# Minibinder designs against NusB

The target is the transcription antitermination factor NusB from Pseudomonadota.

Target sequence: MTTSSTPAKSARRKARELALQGLFEWLLAGTDAGAIEAFLHERYPTIKLDRELFESLLHGCIREAAALDEALQPYLDRPSRELSPVEHALLLLGAYEMRFLPEVPYKVIINEAVDLA

Starting binder sequence: MSSSSRIKPYIIKILLLLLVDENVSKEAVSKVIDELSDDFSEDERDDYLDVIYELRQIIKKKQQ

Co-folded model of the target and the binder:
């Protein structure tokens, strides 16, 4: 019995991991999305990832953050600014995928968010 | 940065509440909840039981 993931699945998981790191940086420092991309490329120059997904997640979450925060707020037990940066980034990422990436099954979105945590 | 043992159940709860409110069918949401419940390891199960129970009550209330 072999355990394996397809190259495309692994590349998408890497894209989410890197997007989470980028969102974490944005939440902490407010760094521009382009600068975050440059920083992550410098840190991980040979990483294999789904670049389109990574760019979509990072730029999309930053672009939509105000709307996503507003959508999430009714369900939070505290103001979004009181969330830890990790919690906040995970919620932004999951909410973005639910609204803007309809091809991703909801179970996958939630399982990937849990795995990233 | 925190390694809070409650981050995973909290993320699940918030995302599922958002899903319930976004006009997704009650059957689709219930199916996602059931599939997630089947995937929980025994180590994770107690952390999620209260969340899953709460979500199922919200779905039942919405049906009525």
């Amino acid at each position: 019995m072999t355990t394996s993931s397809t190259p495309a699945k692994s590349a998408r998981r890497k894209a989410r991991e890197l997007a989470l790191q980028g969102l974490f940086e944005w939440l902490l420092a407010g760094t521009d999305a382009g600068a975050i991309e440059a920083f992550l490329h410098e840190r991980y120059p040979t990483i294999k990832l789904d670049r389109e997904l990574f760019e979509s997640l990072l730029h999309g979450c930053i672009r939509e953050a105000a709307a996503l925060d507003e959508a999430l707020q009714p369900y939070l037990d505290r103001p979004s600014r009181e969330l830890s940066p990790v919690e906040h980034a995970l919620l932004l990422l999951g909410a973005y995928e639910m609204r803007f990436l309809p091809e991703v099954p909801y179970k996958v979105i939630i399982n990937e968010a849990v795995d990233l945590a | 940065m925190s390694s809070s043992s409650r981050i995973k159940p909290y993320i699940i709860k918030i995302l599922l509440l958002l899903l319930v409110d976004e006009n997704v069918s009650k059957e689709a949401v219930s199916k996602v909840i059931d599939e997630l419940s089947d995937d929980f390891s025994e180590d994770e199960r107690d952390d999620y039981l209260d969340v899953i129970y709460e979500l199922r009550q919200i779905i039942k209330k919405k049906q009525q």

Nothing here is measured experimentally: all structures and effects on binding are computational predictions.

## Along the first helix

Design 1 changes Lys8 to Asn, Leu18 to Asn, Leu19 to Val and Leu36 to Trp. It ranks far lower than the starting binder, which serves as the reference, and cannot be placed reliably on the target. In the reference, Leu18 lies against target Ala71, Tyr75 and Ala95, and Leu19 against target Met98 and Tyr106. A polar Asn and a shorter Val probably cover this hydrophobic surface poorly, although the other changes may share the blame.

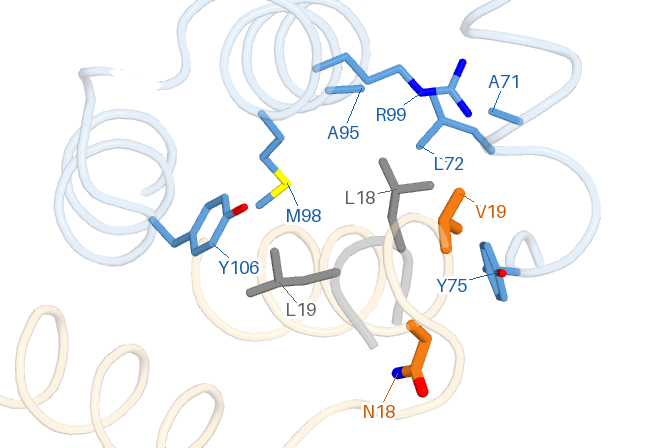
Leu18 to Asn and Leu19 to Val, overlaid on the reference pose near target Tyr75, Met98 and Tyr106, with old side chains gray, new ones orange and target residues blue. Here and below, any dashes link polar atoms that lie close in one sampled model; the discussion ignores those that don't recur across predictions.

Design 2 changes Ile7 to Asn, Lys8 to Arg, Tyr10 to Asn and Leu19 to Ser. Predicted affinity is much lower, and no dependable complex emerges. The original Ile7 touches target Glu87, while Tyr10 hydrogen-bonds to target Asp77 and rests against target Leu83. Small polar residues here and at position 19 plausibly remove too much packing.

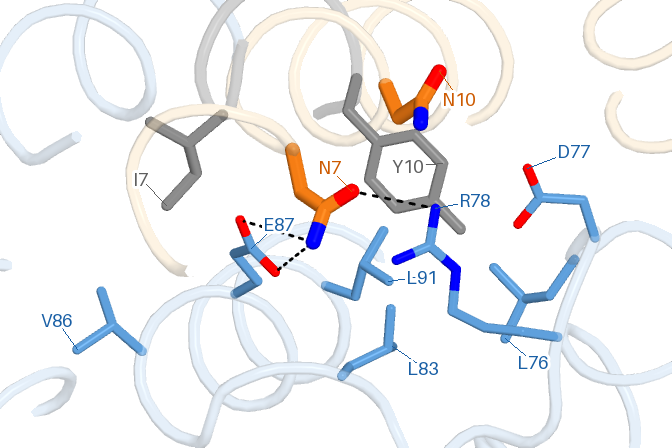
Tyr10 to Asn and Ile7 to Asn, with target Asp77, Leu83 and Glu87.

Design 3 changes Ser4 to Arg and Ile7 to Met, and ranks level with the reference. Position 4 makes no lasting contact with either side chain. The longer Met7 keeps target Glu87 and adds target Val86 and Ala117, while binder Leu18 slips off target Tyr75. Neither change is kept.

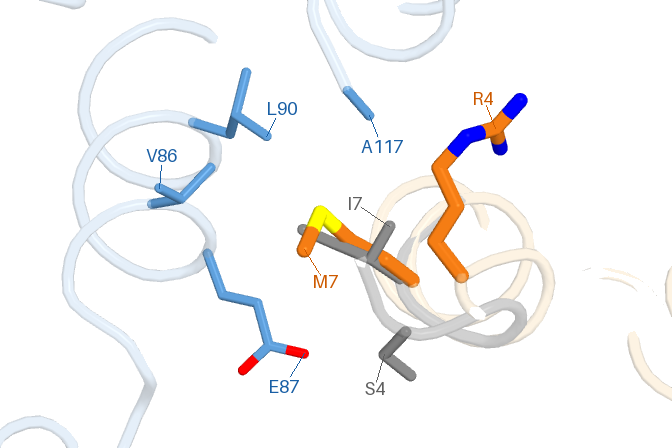
Ile7 to Met and Ser4 to Arg, with target Val86, Glu87 and Ala117.

Design 4, with Leu15 to Val and Val24 to Ala, is far less likely to bind, by the model, and its position on the target is uncertain. Leu15 normally sits at the center of the interface, against target Leu91, Gly94, Met98 and Ile110, and Val24 touches target Tyr106. Both replacements are shorter and probably leave gaps.

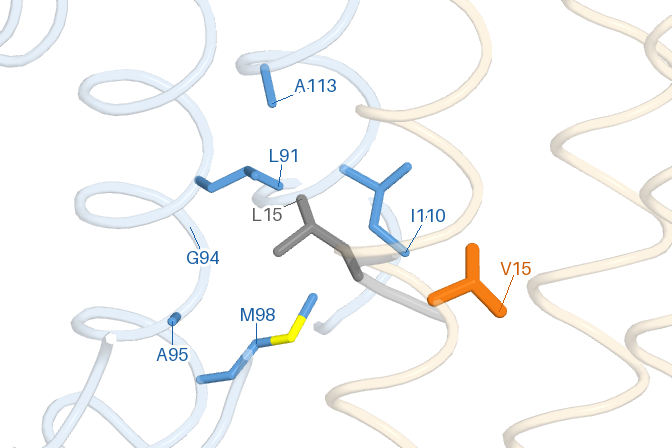
Leu15 to Val, with target Leu91, Gly94, Met98 and Ile110.

## Both ends of the hydrophobic face

Design 5 changes Ile12 to Leu and Asp39 to Tyr. The calculation shows no clear preference, so the starting binder remains the reference. Leu12 meets target Val114 just as Ile did. Tyr39 trades a salt bridge with target Lys107 for contact with target Asn111, which suggests that this charge pair is dispensable.

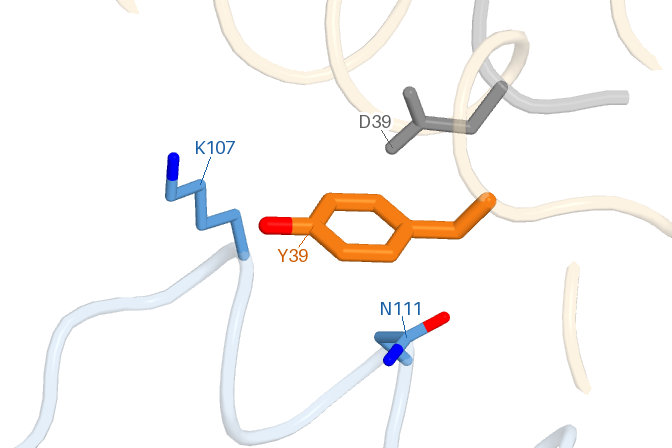
Asp39 to Tyr, with target Lys107 and Asn111.

Design 6 changes Ile7 to Met and Leu18 to Phe. The modelled interaction gets stronger, and this becomes the reference. Met7 makes the same contacts as in design 3. Phe18 retains target Ala71 and Ala95, gives up target Tyr75, and reaches target Leu72, Met98 and Arg99, while binder Leu15 also gains target Ala95. Since Met7 brought no gain in its earlier pairing, the likelier explanation is that the large ring fills this hydrophobic pocket more completely.

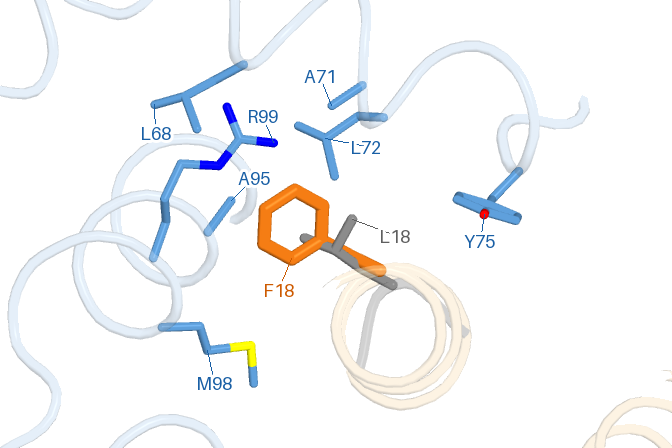
Leu18 to Phe, with target Ala71, Leu72, Ala95, Met98 and Arg99.

## The interface rim and outlying positions

Design 7 changes Ser4 to Arg, Ile12 to Leu and Asp21 to His. It is favored by the calculation, and all three changes carry forward into a new reference. The altered residues explain little: Arg4 has no steady partner, Leu12 only grazes target Ile110 and Val114, and His21 contacts and hydrogen-bonds to target Tyr75 as Asp did.

Elsewhere, binder Lys8 gains hydrogen bonds to the backbone of target Val114, Asp115 and Ala117. Binder Leu15 loses target Ala95 and Met98, and binder Phe18 loses target Arg99. A small shift that anchors Lys8 may underlie the gain, but it cannot be assigned to one change.

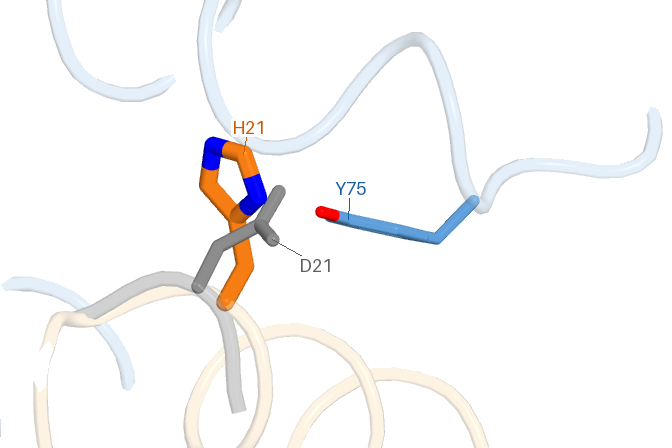
Asp21 to His, with target Tyr75.

Design 8 changes Ser41 to Thr and Val51 to Ala, with predicted affinity essentially unchanged. Neither position holds a contact with the target before or after. Binder Leu12, Leu15 and His21 pick up a little packing, while binder Lys8 loses its bond to the backbone of target Asp115. The reference stays.

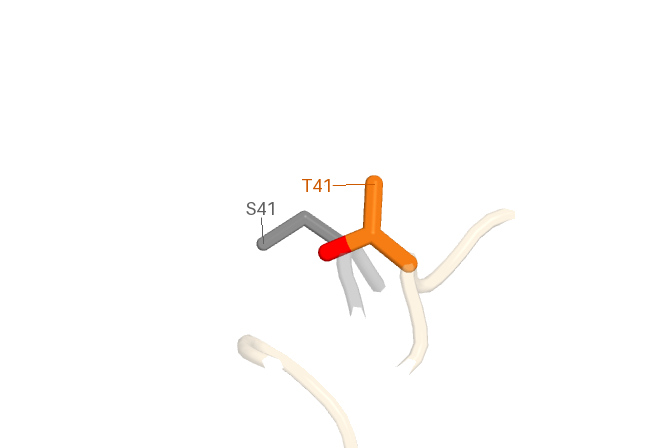
Ser41 to Thr, with no target residue near enough to draw.

Design 9 changes Ser2 to Thr, Ile14 to Met and Ile59 to Val. It ranks about the same and is not adopted. Met14 covers the same target residues as Ile, namely Tyr75, Leu76 and Leu91, and position 59 stays out of contact. Thr2 gains a hydrogen bond to target Glu87, perhaps offset as binder Tyr10 loses some of its hold on target Asp77.

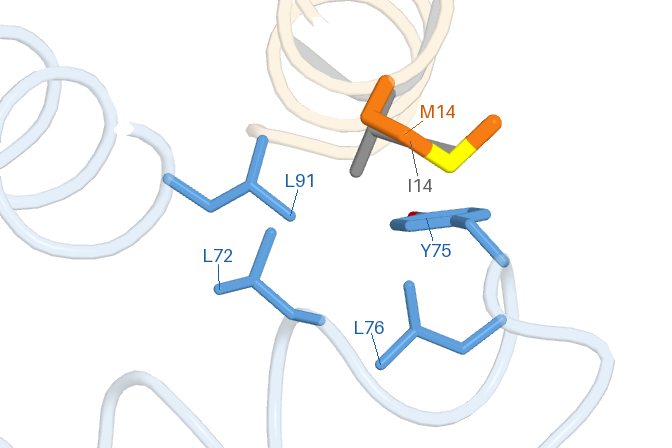
Ile14 to Met, with target Tyr75, Leu76 and Leu91.

## The central helix face and its neighbors

Design 10 changes Ile14 to Lys and Leu16 to Arg. It is strongly disfavored by the calculation, which finds no trustworthy binding arrangement. Ile14 lies in the patch around target Leu76 and Leu91, and Leu16 touches target Ile110. Position 14 accepted the flexible but uncharged Met, so the likely problem is placing positive charges against nonpolar surface.

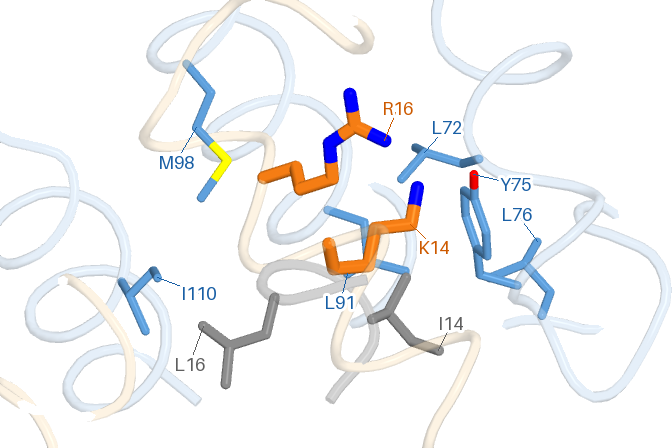
Ile14 to Lys and Leu16 to Arg, overlaid on the reference pose near target Leu76, Leu91 and Ile110.

With Glu22 to Asp and Leu36 to Gln, design 11 ranks far lower and has no well-defined placement. Glu22 forms a salt bridge with target Arg99 in the reference, and Leu36 covers target Ile110 from the binder's second helix. Asp keeps the charge but may fall short of its partner, and Gln is a polar substitute at a hydrophobic contact. Either could be responsible.

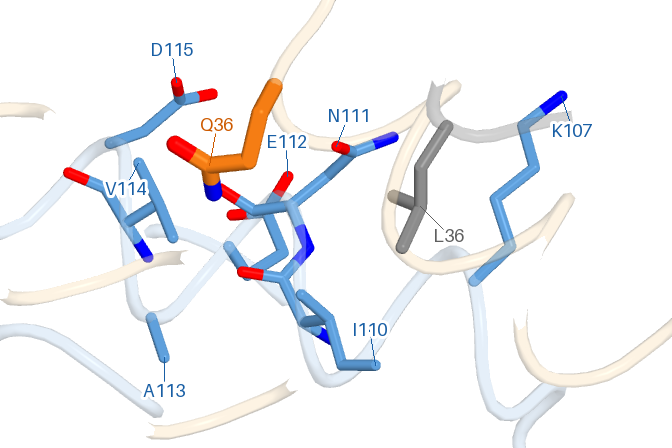
Leu36 to Gln, overlaid on the reference pose near target Lys107 and Ile110.

Design 12 changes Lys8 to Glu, Tyr10 to Leu, Phe18 to Leu and Glu22 to Tyr. Predicted affinity is far lower, with no reliable complex to inspect. Glu8 cannot donate the hydrogen bonds that Lys makes to the target backbone, Leu10 lacks a hydroxyl for target Asp77, and Tyr22 cannot form the salt bridge with target Arg99. Leu18 was tolerated in the starting binder, so that reversion alone is unlikely to explain so large a drop.

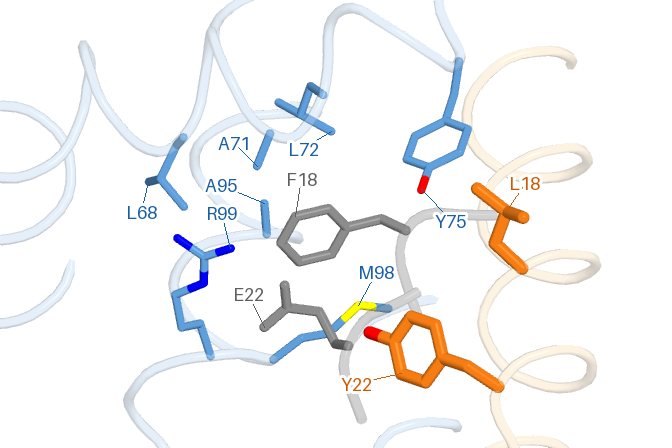
Phe18 to Leu and Glu22 to Tyr, overlaid on the reference pose near target Ala71, Met98 and Arg99.

Design 13 changes Tyr10 to Phe, Ile14 to Met, His21 to Arg and Asp39 to Gly. The modelled interaction gets much stronger, and this design takes over as the reference. Phe10 gives up the hydrogen bonds to target Asp77, keeps target Leu83, and adds target Leu76, Glu87 and Leu91. Without its hydroxyl, the ring may settle more easily into the hydrophobic patch, beside a Met14 that preserves the contacts of Ile.

Arg21 loses the hydrogen bond to target Tyr75 but lies along that residue and target Ala71, despite the nearby positive charge of target Arg99. Gly39 drops the salt bridge with target Lys107. Packing seems to outweigh the lost polar contacts, though no single change is isolated.

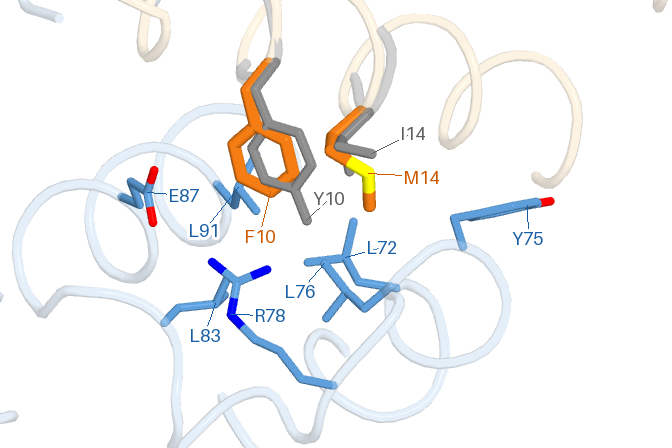
Tyr10 to Phe and Ile14 to Met, with target Tyr75, Leu76, Leu83 and Leu91.

## Around target Tyr75 and Met98

Design 14, with Arg21 to His and Ser41 to Thr, is much less likely to bind, by the model, and cannot be positioned with confidence. Thr41 appeared harmless in design 8, so suspicion falls on the loss of the long Arg21 side chain across target Ala71 and Tyr75. Yet His21 served in the previous reference. Its effect apparently depends on the surrounding residues, in a way the contacts do not explain.

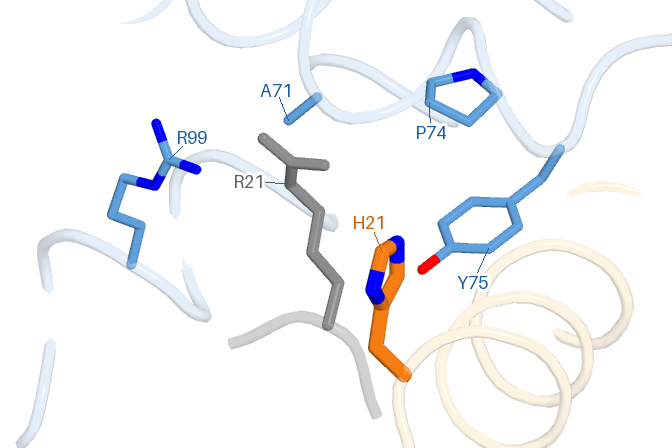
Arg21 to His, overlaid on the reference pose near target Ala71, Tyr75 and Arg99.

Design 15 changes Arg21 to His, Ser41 to Thr and Gln63 to Ser. It too ranks far lower, with its placement unresolved. Gln63 has no steady target contact in the reference, and the other two changes already produce such a drop, so little can be learned about position 63.

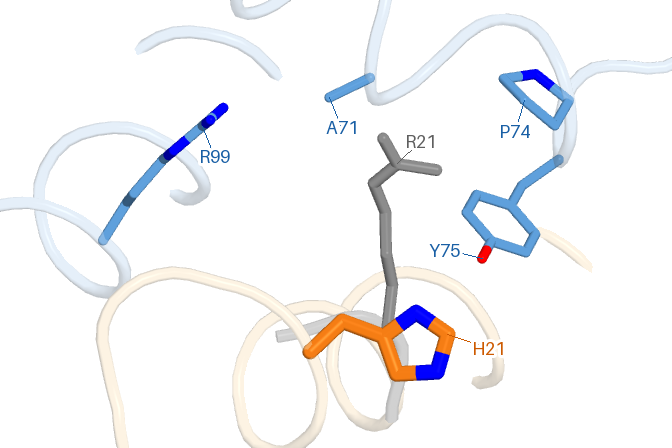
Arg21 to His, with target Ala71, Pro74, Tyr75 and Arg99.

Design 16 changes Leu15 to Val and Leu19 to Ile. The modelled interaction gets far weaker, and no convincing complex forms. Leu15 reaches target Leu91, Gly94 and Ile110, while Leu19 meets target Met98 and Tyr106. Both substitutes are hydrophobic but branch close to the backbone, which may spoil the fit and suits a helix less well. Val15 also appeared in design 4, though again with a second change.

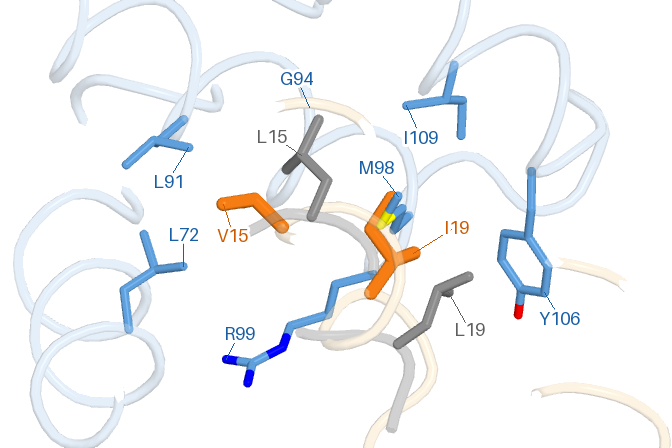
Leu15 to Val and Leu19 to Ile, overlaid on the reference pose near target Leu91, Gly94, Met98 and Tyr106.

## Position 21 and the supporting scaffold

Design 17 changes Arg21 to His, Asn23 to Thr and Ala28 to Ile. The calculation strongly disfavors it and leaves its position in doubt. Of the original residues, only Arg21 has steady target contacts. The same reversion now accompanies a large drop with different partners, strengthening the inference that this reference relies on Arg21, although effects on the binder's fold remain possible.

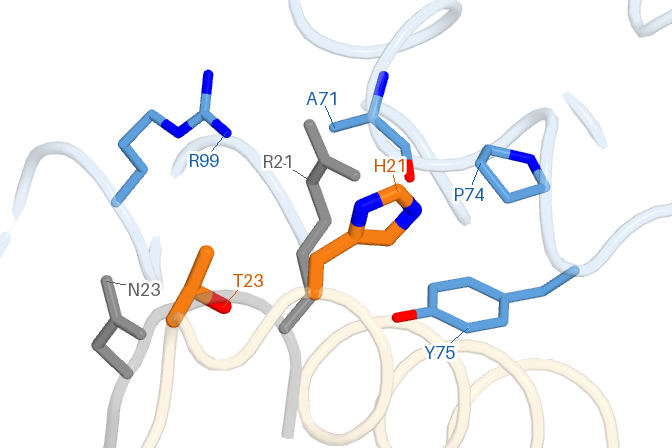
Arg21 to His and Asn23 to Thr, overlaid on the reference pose near target Ala71, Tyr75 and Arg99.

Design 18 changes Asn23 to Thr, Tyr48 to Ser and Asp50 to Glu. Predicted affinity is much lower, and the model settles on no reliable arrangement. Tyr48 only brushes target Val114 and the other two lack lasting contacts, so the interface offers little explanation. Losing the large ring or altering the loop at position 23 may disturb the binder's own structure.

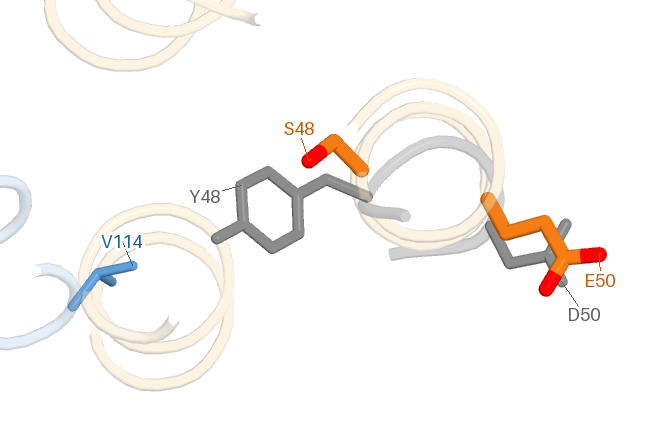
Asp50 to Glu and Tyr48 to Ser, overlaid on the reference pose near target Val114.

## What the predictions favor for NusB

The best design is design 13, which ranks far higher than the starting binder and has a confidently modelled interface. It differs from the start by Arg4, Met7, Phe10, Leu12, Met14, Phe18, Arg21 and Gly39.

Final binder sequence: MSSRSRMKPFILKMLLLFLVRENVSKEAVSKVIDELSDGFSEDERDDYLDVIYELRQIIKKKQQ

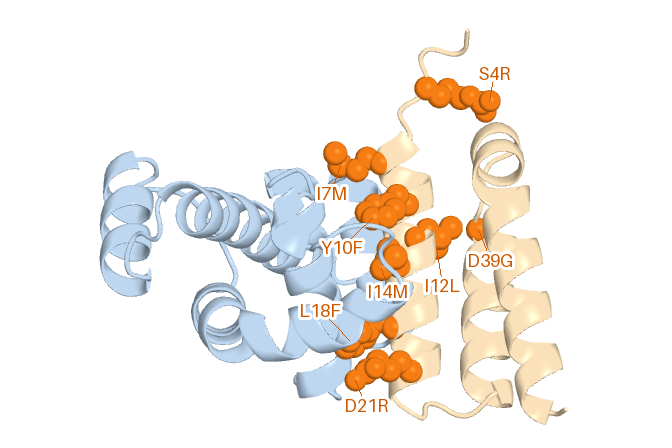
The whole final complex, with the target pale blue, the binder pale orange and side chains that differ from the start as orange spheres.

The predictions favor a continuous hydrophobic face on the binder's first helix. Phe10, Ile11 and Met or Ile at position 14 surround target Leu91. Leu15 lies over target Gly94, Phe18 fills the pocket by target Leu72, Ala95 and Met98, and Leu19 meets target Tyr106. Binder Leu16, Val24, Val32 and Leu36 extend this cover across target Tyr106 and Ile110.

At the edges, the calculations favor long side chains: Lys8 for the target backbone near Val114 and Ala117, Glu22 for target Arg99, and, in the best design's setting, Arg21 along target Tyr75. The binder's hydrogen bonds to target Asp77 and salt bridge with target Lys107 appear expendable.

Because the changes came in groups, the cautions are inferences. The predictions argue against charged or small polar residues on the hydrophobic face, Val or Ile in place of the central leucines, and returning to His21 in the best design. They also advise against assuming that a residue is free to change merely because it makes little contact with the target.